# Fitting an antibody to a charged face of FeoA

This site on a bacterial FeoA family protein posed a problem of mixed chemistry. Its strands and loops displayed lysines and arginines beside acidic residues and small hydrophobic patches, so an antibody Fv had to cover nonpolar surface while finding partners for the charges it buried. All structures and binding outcomes described here came from computation, not experiment.

Target sequence: MNVTDLKPNQKAIIKHIGDLGDLSHRLVELGITCGEIIKLVRVAPLGNPLEVKVHDERIVMRKEDAKKIEVEEL

Starting Fv: VH: QVQLVQSGAEVKKPGASVKVSCKGSGYEFWRNDIHWVRQAPGQRLEWIGEIFPYDGTPKYNQKFKGRVTLTVDISASTAYMELSSLRSEDTAVYYCARDDDEGPIGIWGQGTLVTVSS VL: DVVMTQSPLSLPVTPGEPASISCRSSQSLVNLSGFKYLNWYLQKPGQSPQLLIYNASNRASGVPDRFSGSGSGTDFTLKISRVEAEDVGVYYCMQDLQRPYTFGQGTKVEIK

The predicted pose of the binder on its target:
Amino acid sequence: MNVTDLKPNQKAIIKHIGDLGDLSHRLVELGITCGEIIKLVRVAPLGNPLEVKVHDERIVMRKEDAKKIEVEEL
Amino acid sequence: QVQLVQSGAEVKKPGASVKVSCKGSGYEFWRNDIHWVRQAPGQRLEWIGEIFPYDGTPKYNQKFKGRVTLTVDISASTAYMELSSLRSEDTAVYYCARDDDEGPIGIWGQGTLVTVSS
Amino acid sequence: DVVMTQSPLSLPVTPGEPASISCRSSQSLVNLSGFKYLNWYLQKPGQSPQLLIYNASNRASGVPDRFSGSGSGTDFTLKISRVEAEDVGVYYCMQDLQRPYTFGQGTKVEIK
């Protein structure tokens, strides 16, 4: 499953982070890696973009990028 | 059916401590944050803090730091709020609440009246 | 802390007529992507609060369509198009942009 499969306010464990281009550099700088807890906070009305939270860091990402973040239910 | 059921009303003297319980049912307790909110008589709602039961990590409103402790017992599906060094100003209804999949702080317990009087 | 200010604090209404409640925050509750960290709750007499509106304008499940939320930045409004007897209680706005999460003073809606 990936981040887009989560419901709003659902938390999960990051299992794998695919190639996100420039966003990958941002995540690395924030220390966001596999094993961390990710929360889907909100989804825009048309399903894109999504807001997630890891370690209280709010990150807005496109649906296409969120699909590349594999997660495991808690 | 998702429910949060709290322990009963308490009467305490100033300087004492109180521990309120919040038992979750109808869902997997570890998956959602539990918030604590209080309401003094005739006053607005006041956020005390939250705890993530999966890893037991609490976050506190600085107003209560040093007096409040949030804990969980996963095996009992229960969250606890302990407030120490009670003052008469701490007389309030204390609620536990959970995030809902539609919005924040959407599912509430029934509330626990804590009365602090000399 | 983000300060939330509601007006009016007391709102007597005639059944069937509209009602409007204002909430102002001390800082913007909207991020660059347009997400709005403003929520509305109703506390009916003798009950726990219940979520009415999240993300400024989204109705929670089971909330009648006579309730609508609007606003952006620091100014938000809850409207009830036709007040019914079951709508009496205290309405609170709440921000979840940053901790501590904070509530407005409440607006008591009652039938006159």
């Amino acid at each position: 499953m990936n981040v887009t499969d989560l419901k709003p306010n659902q938390k999960a464990i990051i299992k794998h982070i695919g190639d996100l281009g420039d966003l990958s550099h941002r995540l690395v700088e924030l220390g966001i890696t596999c094993g961390e807890i990710i929360k889907l906070v909100r989804v825009a009305p048309l399903g894109n973009p999504l807001e997630v939270k890891v370690h209280d860091e709010r990150i807005v990402m496109r649906k296409e990028d969120a699909k590349k973040i594999e997660v495991e239910e808690l | 059916q998702v429910q949060l059921v709290q322990s009963g009303a308490e009467v305490k003297k100033p300087g004492a401590s109180v521990k309120v319980s919040c038992k979750g049912s109808g869902y997997e307790f570890w998956r959602n944050d539990i918030h604590w909110v209080r309401q003094a008589p005739g006053q607005r709602l006041e956020w005390i803090g939250e705890i993530f039961p999966y890893d037991g990590t609490p976050k506190y409103n600085q107003k209560f730091k040093g007096r409040v402790t949030l804990t969980v017992d996963i095996s009992a599906s229960t969250a606890y709020m302990e407030l120490s060094s009670l003052r008469s100003e701490d007389t309030a209804v204390y609620y536990c609440a959970r995030d809902d999949d539609e919005g924040p702080i959407g599912i509430w317990g029934q509330g626990t009246l804590v009365t602090v009087s000399s | 802390d983000v300060v939330m200010t509601q007006s009016p604090l007391s709102l007597p209404v005639t059944p069937g007529e509209p009602a409007s409640i204002s909430c102002r925050s001390s800082q913007s509750l909207v991020n660059l992507s347009g997400f709005k960290y403003l929520n509305w709750y109703l506390q009916k007499p003798g009950q726990s609060p219940q979520l009415l509106i999240y993300n400024a304008s989204n109705r929670a499940s089971g909330v009648p369509d006579r309730f609508s939320g609007s606003g952006s930045g620091t100014d938000f409004t809850l409207k009830i198009s036709r007040v019914e007897a079951e709508d009496v209680g205290v309405y609170y706005c709440m921000q979840d942009l940053q901790r501590p999460y904070t509530f407005g003073q409440g607006t008591k809606v009652e039938i006159k």

Numbering runs sequentially along each chain and follows no antibody scheme. The baseline means the best design at the time of each trial.

## The arginine-rich strands and the hydrophobic patches

Trial 1 made the light-chain replacement D96E. The aspartate formed a salt bridge with target R42 and a backbone hydrogen bond to target R58. The predicted effect was strongly negative, and the complex could not be modelled reliably. Since the charge was unchanged, the extra methylene probably misplaced the carboxylate.

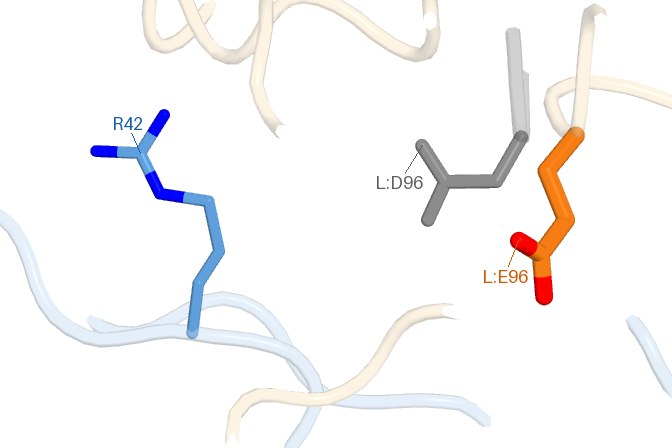
Light-chain D96E beside target R42, with the old side chain gray, the new one orange and the target blue. Throughout, dashed lines are the polar contacts of just the one model drawn; the text counts only contacts that most of the models share.

Trial 2 tested light-chain F35W, where phenylalanine lay against target R42, V43, A44, L50 and E51. This was predicted to be highly damaging. No dependable binding geometry emerged, perhaps because the indole was too bulky for this patch.

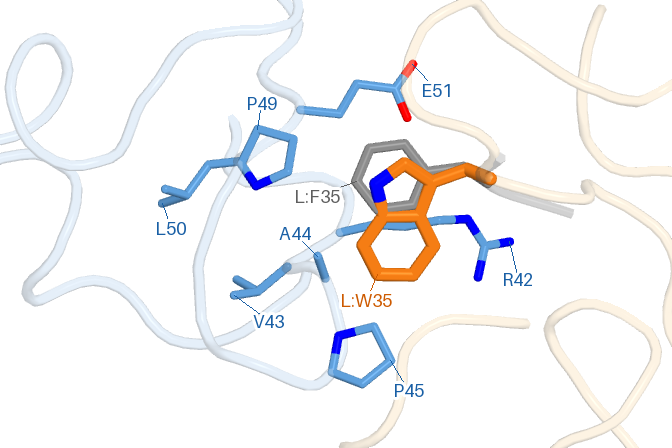
Light-chain F35W with target R42, V43, A44, L50 and E51.

Trial 3 combined heavy-chain Y54M and D99Y. The tyrosine covered target I37 and L74, while the aspartate touched target N9 and paired with target K39. The pair was predicted to be severely damaging and left the docking uncertain. Losing either the aromatic surface or the salt bridge could have been responsible.

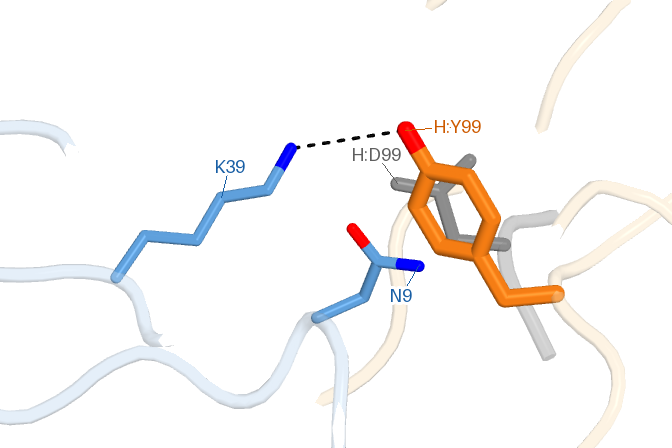
Heavy-chain D99Y near target N9 and K39.

In trial 4, heavy-chain F52I replaced a ring resting on target K11, I37 and L74. The predicted effect was strongly negative, with no trustworthy placement of the antibody. A shorter, branched side chain probably could not span the same surface, despite being hydrophobic.

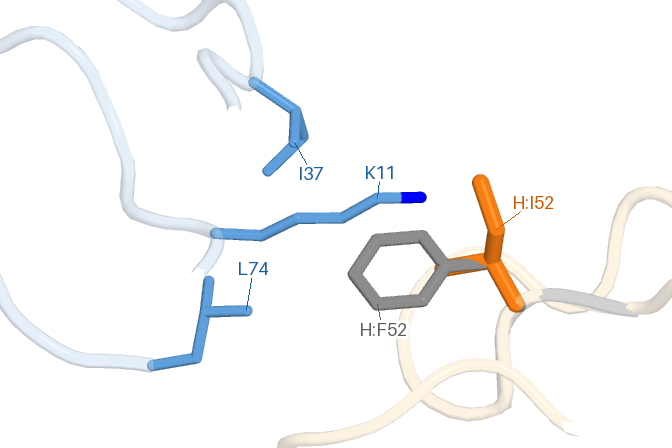
Heavy-chain F52I overlaid on the baseline pose, with target K11, I37 and L74.

Trial 5 paired light-chain Q98E and Y101W, at positions that only grazed target R58 and K53, respectively. The replacements were predicted to be tolerated, without enough change to be kept. Neither new residue held a steady contact, although heavy-chain R31 gained packing on target E73 and light-chain K36 gained a backbone hydrogen bond to target R42. Both replaced positions seemed peripheral.

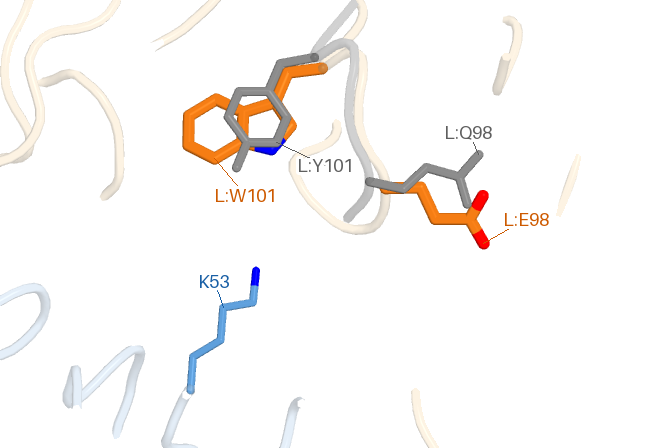
Light-chain Q98E and Y101W with target K53.

## Heavy-chain CDR3 and light-chain CDR1

Trial 6 introduced heavy-chain D100S, at a residue that hydrogen-bonded to target N9 through its backbone. It was predicted to be advantageous and entered the baseline. That bond persisted, while in the light chain N31 gained a hydrogen bond to target E51, F35 reached target V60, and K36 made a backbone bond to target R42. Removing a charge with no partner on the target may have let the Fv settle better.

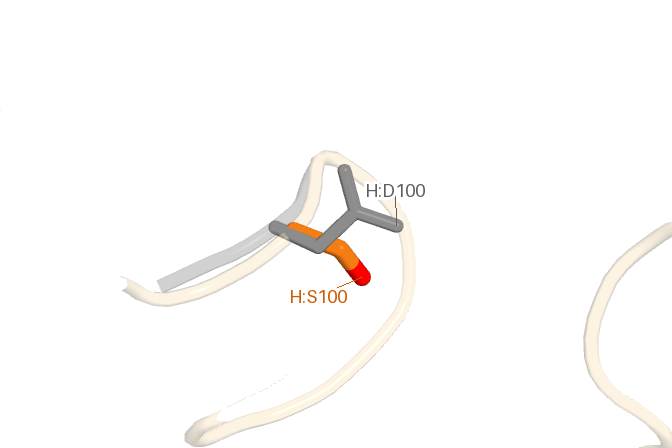
Close-up of heavy-chain D100S.

Trial 7 enlarged a residue touching target V60 through light-chain S33Y. The predicted effect was positive, so the tyrosine was carried forward too. It still contacted target V60, although light-chain N31 lost its bond to target E51. An aromatic ring plausibly covered the valine better than a small polar group.

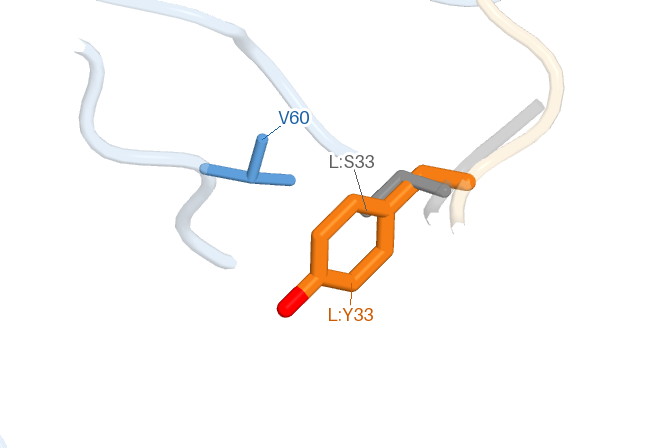
Light-chain S33Y beside target V60.

Trial 8 tested light-chain Y37H. This tyrosine lay against target R42, E51 and R58 and hydrogen-bonded to that glutamate. Histidine was predicted to be very damaging. It hydrogen-bonded to target R42 and E51 but packed only against the arginine. Elsewhere, light-chain F35 gained contact with target L50, and light-chain K36 lost its bond to target R42. Polar bonds apparently could not make up for reduced packing.

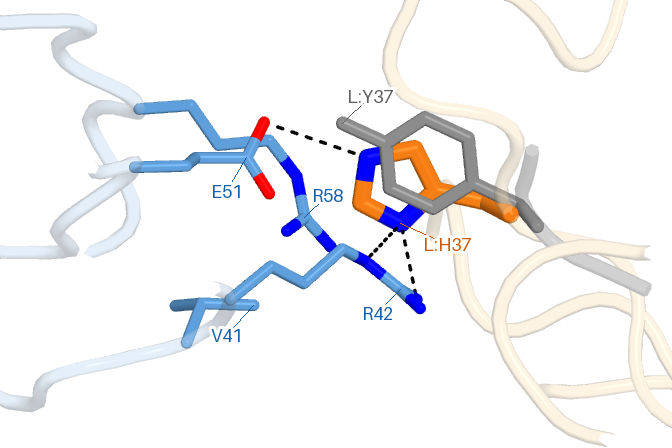
Light-chain Y37H among target V41, R42, E51 and R58.

Trial 9 made heavy-chain S100G, at the serine whose backbone bonded to target N9. The predicted effect was negative. That bond survived, but heavy-chain D101 lost its salt bridge to target K7, heavy-chain E102 settled against target P8, and light-chain F35 traded target P49 for V43. Glycine may have made the loop too flexible.

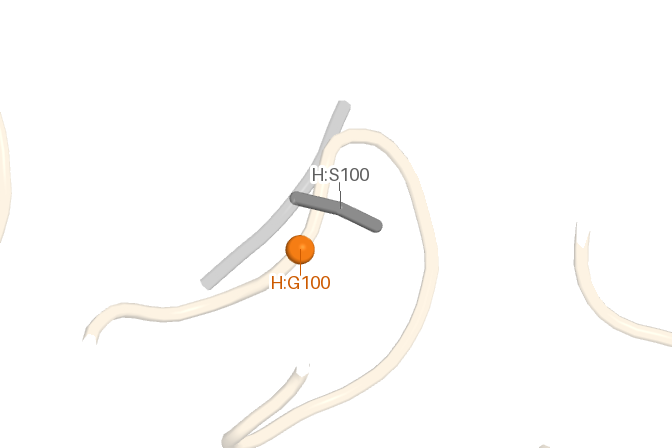
Close-up of heavy-chain S100G.

Trial 10 joined heavy-chain D99N with light-chain F35N. The aspartate engaged target N9 and K39, and the phenylalanine now covered target R42, A44, P49, E51 and V60. Together they were predicted to be highly damaging, and no reliable complex resulted. The cause could have been neutralizing the acid, putting an amide on a largely nonpolar patch, or both.

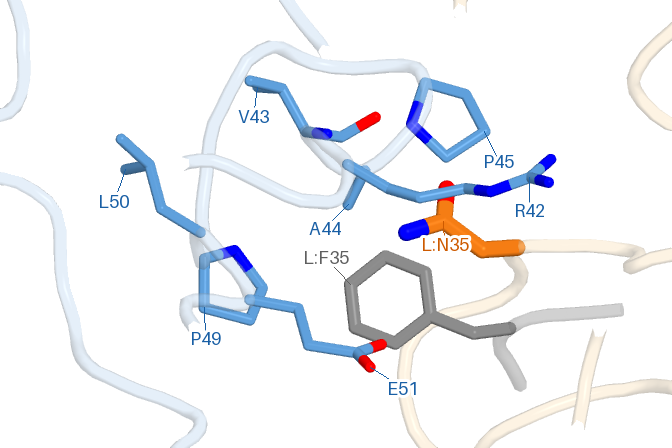
Light-chain F35N with target R42, A44, P49, L50 and E51.

## The rim of the interface

Trial 11 combined light-chain R99H and Y101E. The arginine paired with target D56 but sat near the like charge of target K53, which the tyrosine brushed. The combination was predicted to be tolerated, and the baseline stood. Histidine made only glancing contacts, glutamate made no lasting one, and heavy-chain D101 lost its bridge to target K7. Relief from repulsion may have offset the lost attraction.

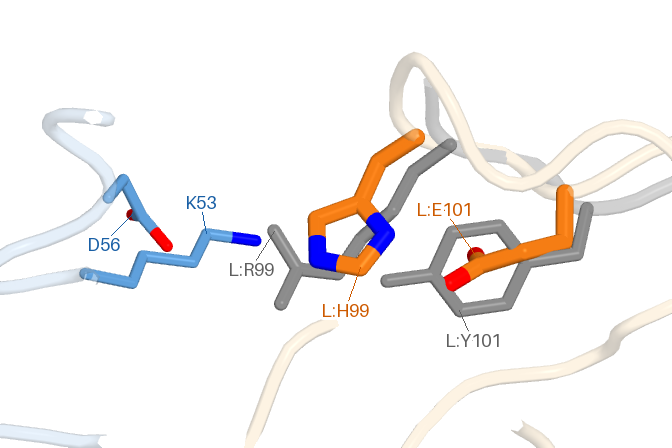
Light-chain R99H and Y101E near target K53 and D56.

In trial 12, heavy-chain P104G removed a proline that scarcely reached target N9. The predicted effect was neutral, and proline stayed. Glycine made a backbone hydrogen bond to target N9 as heavy-chain G103 lost its own, which looked like a simple exchange. The bridge from heavy-chain D101 to target K7 also disappeared, suggesting that it was dispensable.

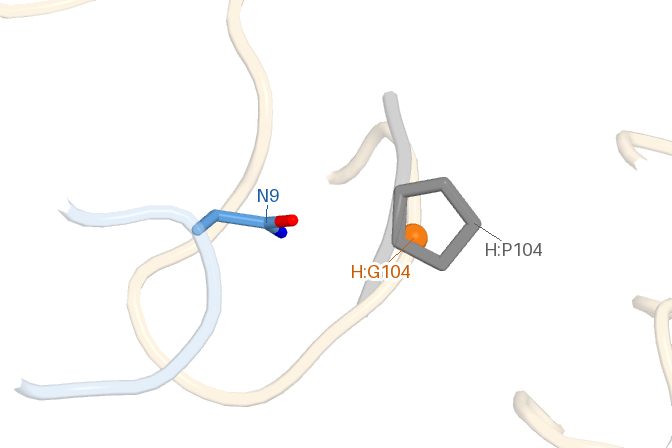
Heavy-chain P104G beside target N9.

Trial 13, heavy-chain E102D, shortened a side chain that skimmed target P8 and N9. It was predicted to be damaging. Aspartate retained only a faint contact with target P8, and such marginal contacts did not explain the result.

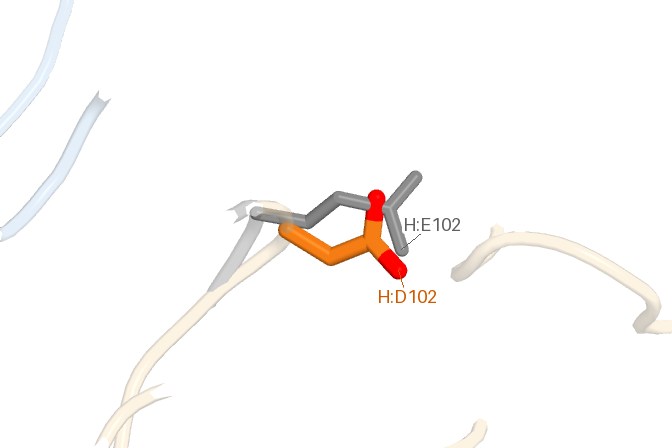
Close-up of heavy-chain E102D.

Trial 14 paired heavy-chain W30T with light-chain N55G. Tryptophan covered target L74 and bonded to its backbone, while asparagine hydrogen-bonded to target R42. The pair was predicted to be tolerated but was not adopted. Both contacts faded. Possibly in compensation, heavy-chain R31 gained packing on target E73 and a backbone bond with target K11, and heavy-chain N32 bonded to the backbone of target N9.

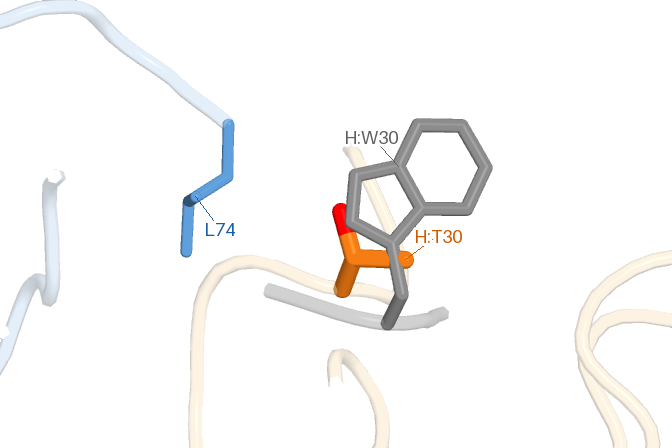
Heavy-chain W30T beside target L74.

## The salt bridges and their neighbors

Trial 15 tested light-chain D96Q, at the aspartate bridging to target R42 and bonding through its backbone to target R58. The predicted effect was strongly negative. Glutamine kept the backbone bond but not the salt bridge, and heavy-chain G103 lost its bond to target N9. Taken with trial 1, this suggested that both charge and length mattered.

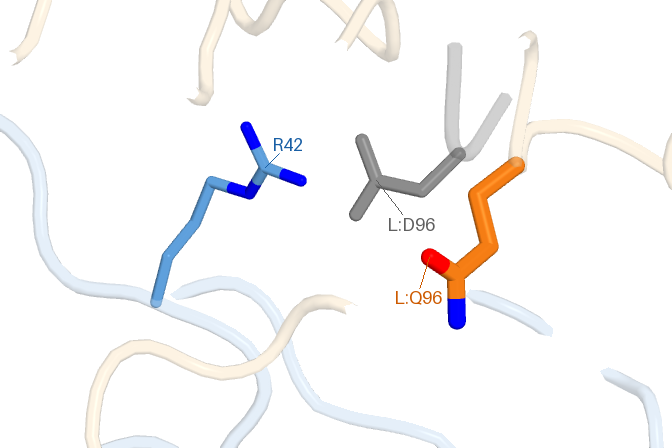
Light-chain D96Q beside target R42.

Trial 16 made heavy-chain R31L, where arginine paired with target E73 and hydrogen-bonded to the backbone of target L74. Leucine was predicted to be severely damaging, with no well-defined bound arrangement. Unable to make either polar interaction, it probably released the target's C-terminal end.

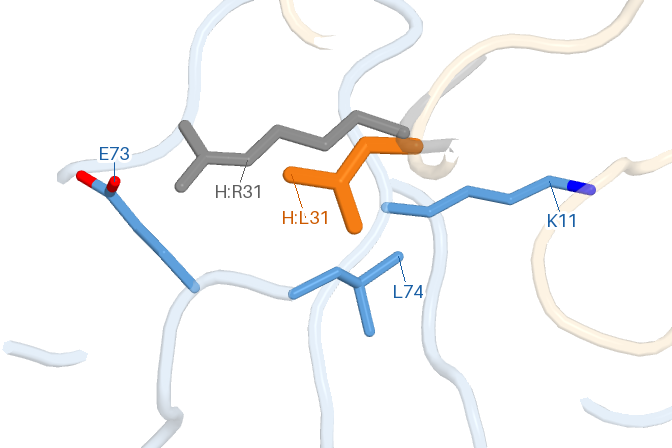
Heavy-chain R31L overlaid on the baseline pose, with target K11, E73 and L74.

Trial 17 introduced light-chain Y37W, at the tyrosine that contacted target R42, E51 and R58 and hydrogen-bonded to the glutamate. A large negative effect was predicted. Tryptophan preserved the packing, and light-chain F35 gained contact with target V43, but the hydrogen bond was gone. Histidine had kept the bond and lost packing, so tyrosine probably suited this position by supplying both.

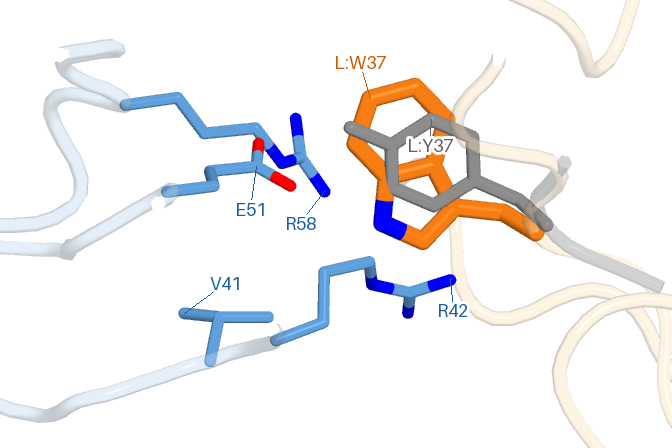
Light-chain Y37W among target V41, R42, E51 and R58.

Trial 18 combined light-chain F35M and R99E. Phenylalanine covered target R42, A44, P49, E51 and V60, while arginine bridged to target D56 close to target K53. The pair was predicted to be advantageous and became the baseline. Methionine lay against target R42, A44, L50 and E51, glutamate formed a salt bridge with target K53, and light-chain Y33 extended onto target P49.

In exchange, heavy-chain K59 came near the like charge of target K53, light-chain K36 lost its bond to target R42, and light-chain Y37 lost its packing on target R58. Turning repulsion into attraction may have helped, as may methionine's flexibility, but neither replacement was tested alone.

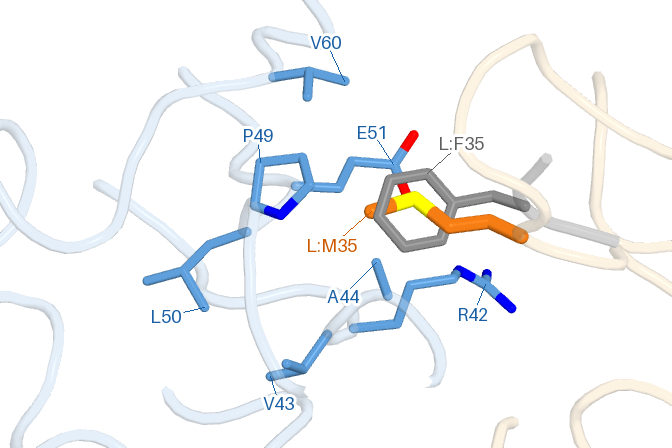
Light-chain F35M with target R42, A44, P49, L50, E51 and V60.

## The whole interface

The best design carried heavy-chain D100S and light-chain S33Y, F35M and R99E. It was predicted to be far better than the start, with a confidently modelled interface.

Final Fv: VH: QVQLVQSGAEVKKPGASVKVSCKGSGYEFWRNDIHWVRQAPGQRLEWIGEIFPYDGTPKYNQKFKGRVTLTVDISASTAYMELSSLRSEDTAVYYCARDSDEGPIGIWGQGTLVTVSS VL: DVVMTQSPLSLPVTPGEPASISCRSSQSLVNLYGMKYLNWYLQKPGQSPQLLIYNASNRASGVPDRFSGSGSGTDFTLKISRVEAEDVGVYYCMQDLQEPYTFGQGTKVEIK

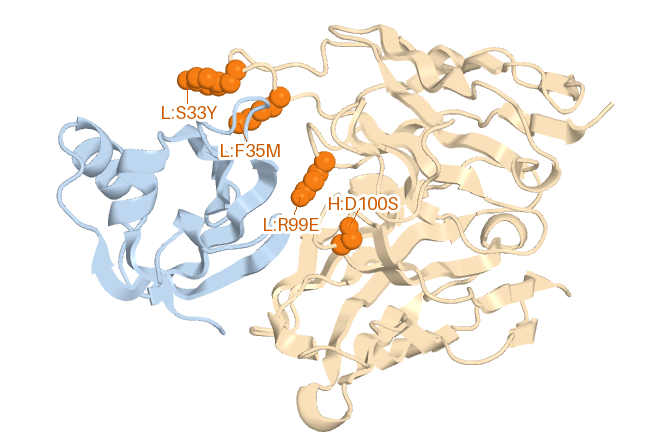
The final complex, with the target pale blue, the antibody pale orange and side chains that differ from the start as orange spheres.

The predictions favored precisely placed charges. The clearest cases were a short acid at light-chain 96 for target R42 and arginine at heavy-chain 31 for target E73. The best design also placed heavy-chain D33 and D99 against the target's K11 and K39 patch, and light-chain E99 against target K53, though their individual contributions were not isolated.

Around those charges, the predictions favored tyrosine at light-chain 37 for both packing and hydrogen bonding, aromatic rings at heavy-chain 52 and light-chain 33, a medium-sized hydrophobic residue at light-chain 35, and serine at heavy-chain 100. Heavy-chain 30 and 104 and light-chain 55, 98 and 101 appeared more forgiving.

They argued against tryptophan at light-chain 35 or 37, glycine at heavy-chain 100, and removing the charges that held target R42 and E73. Even swaps between aspartate and glutamate were predicted to be damaging at light-chain 96 and heavy-chain 102, so preserving charge was not enough without a suitable side-chain length.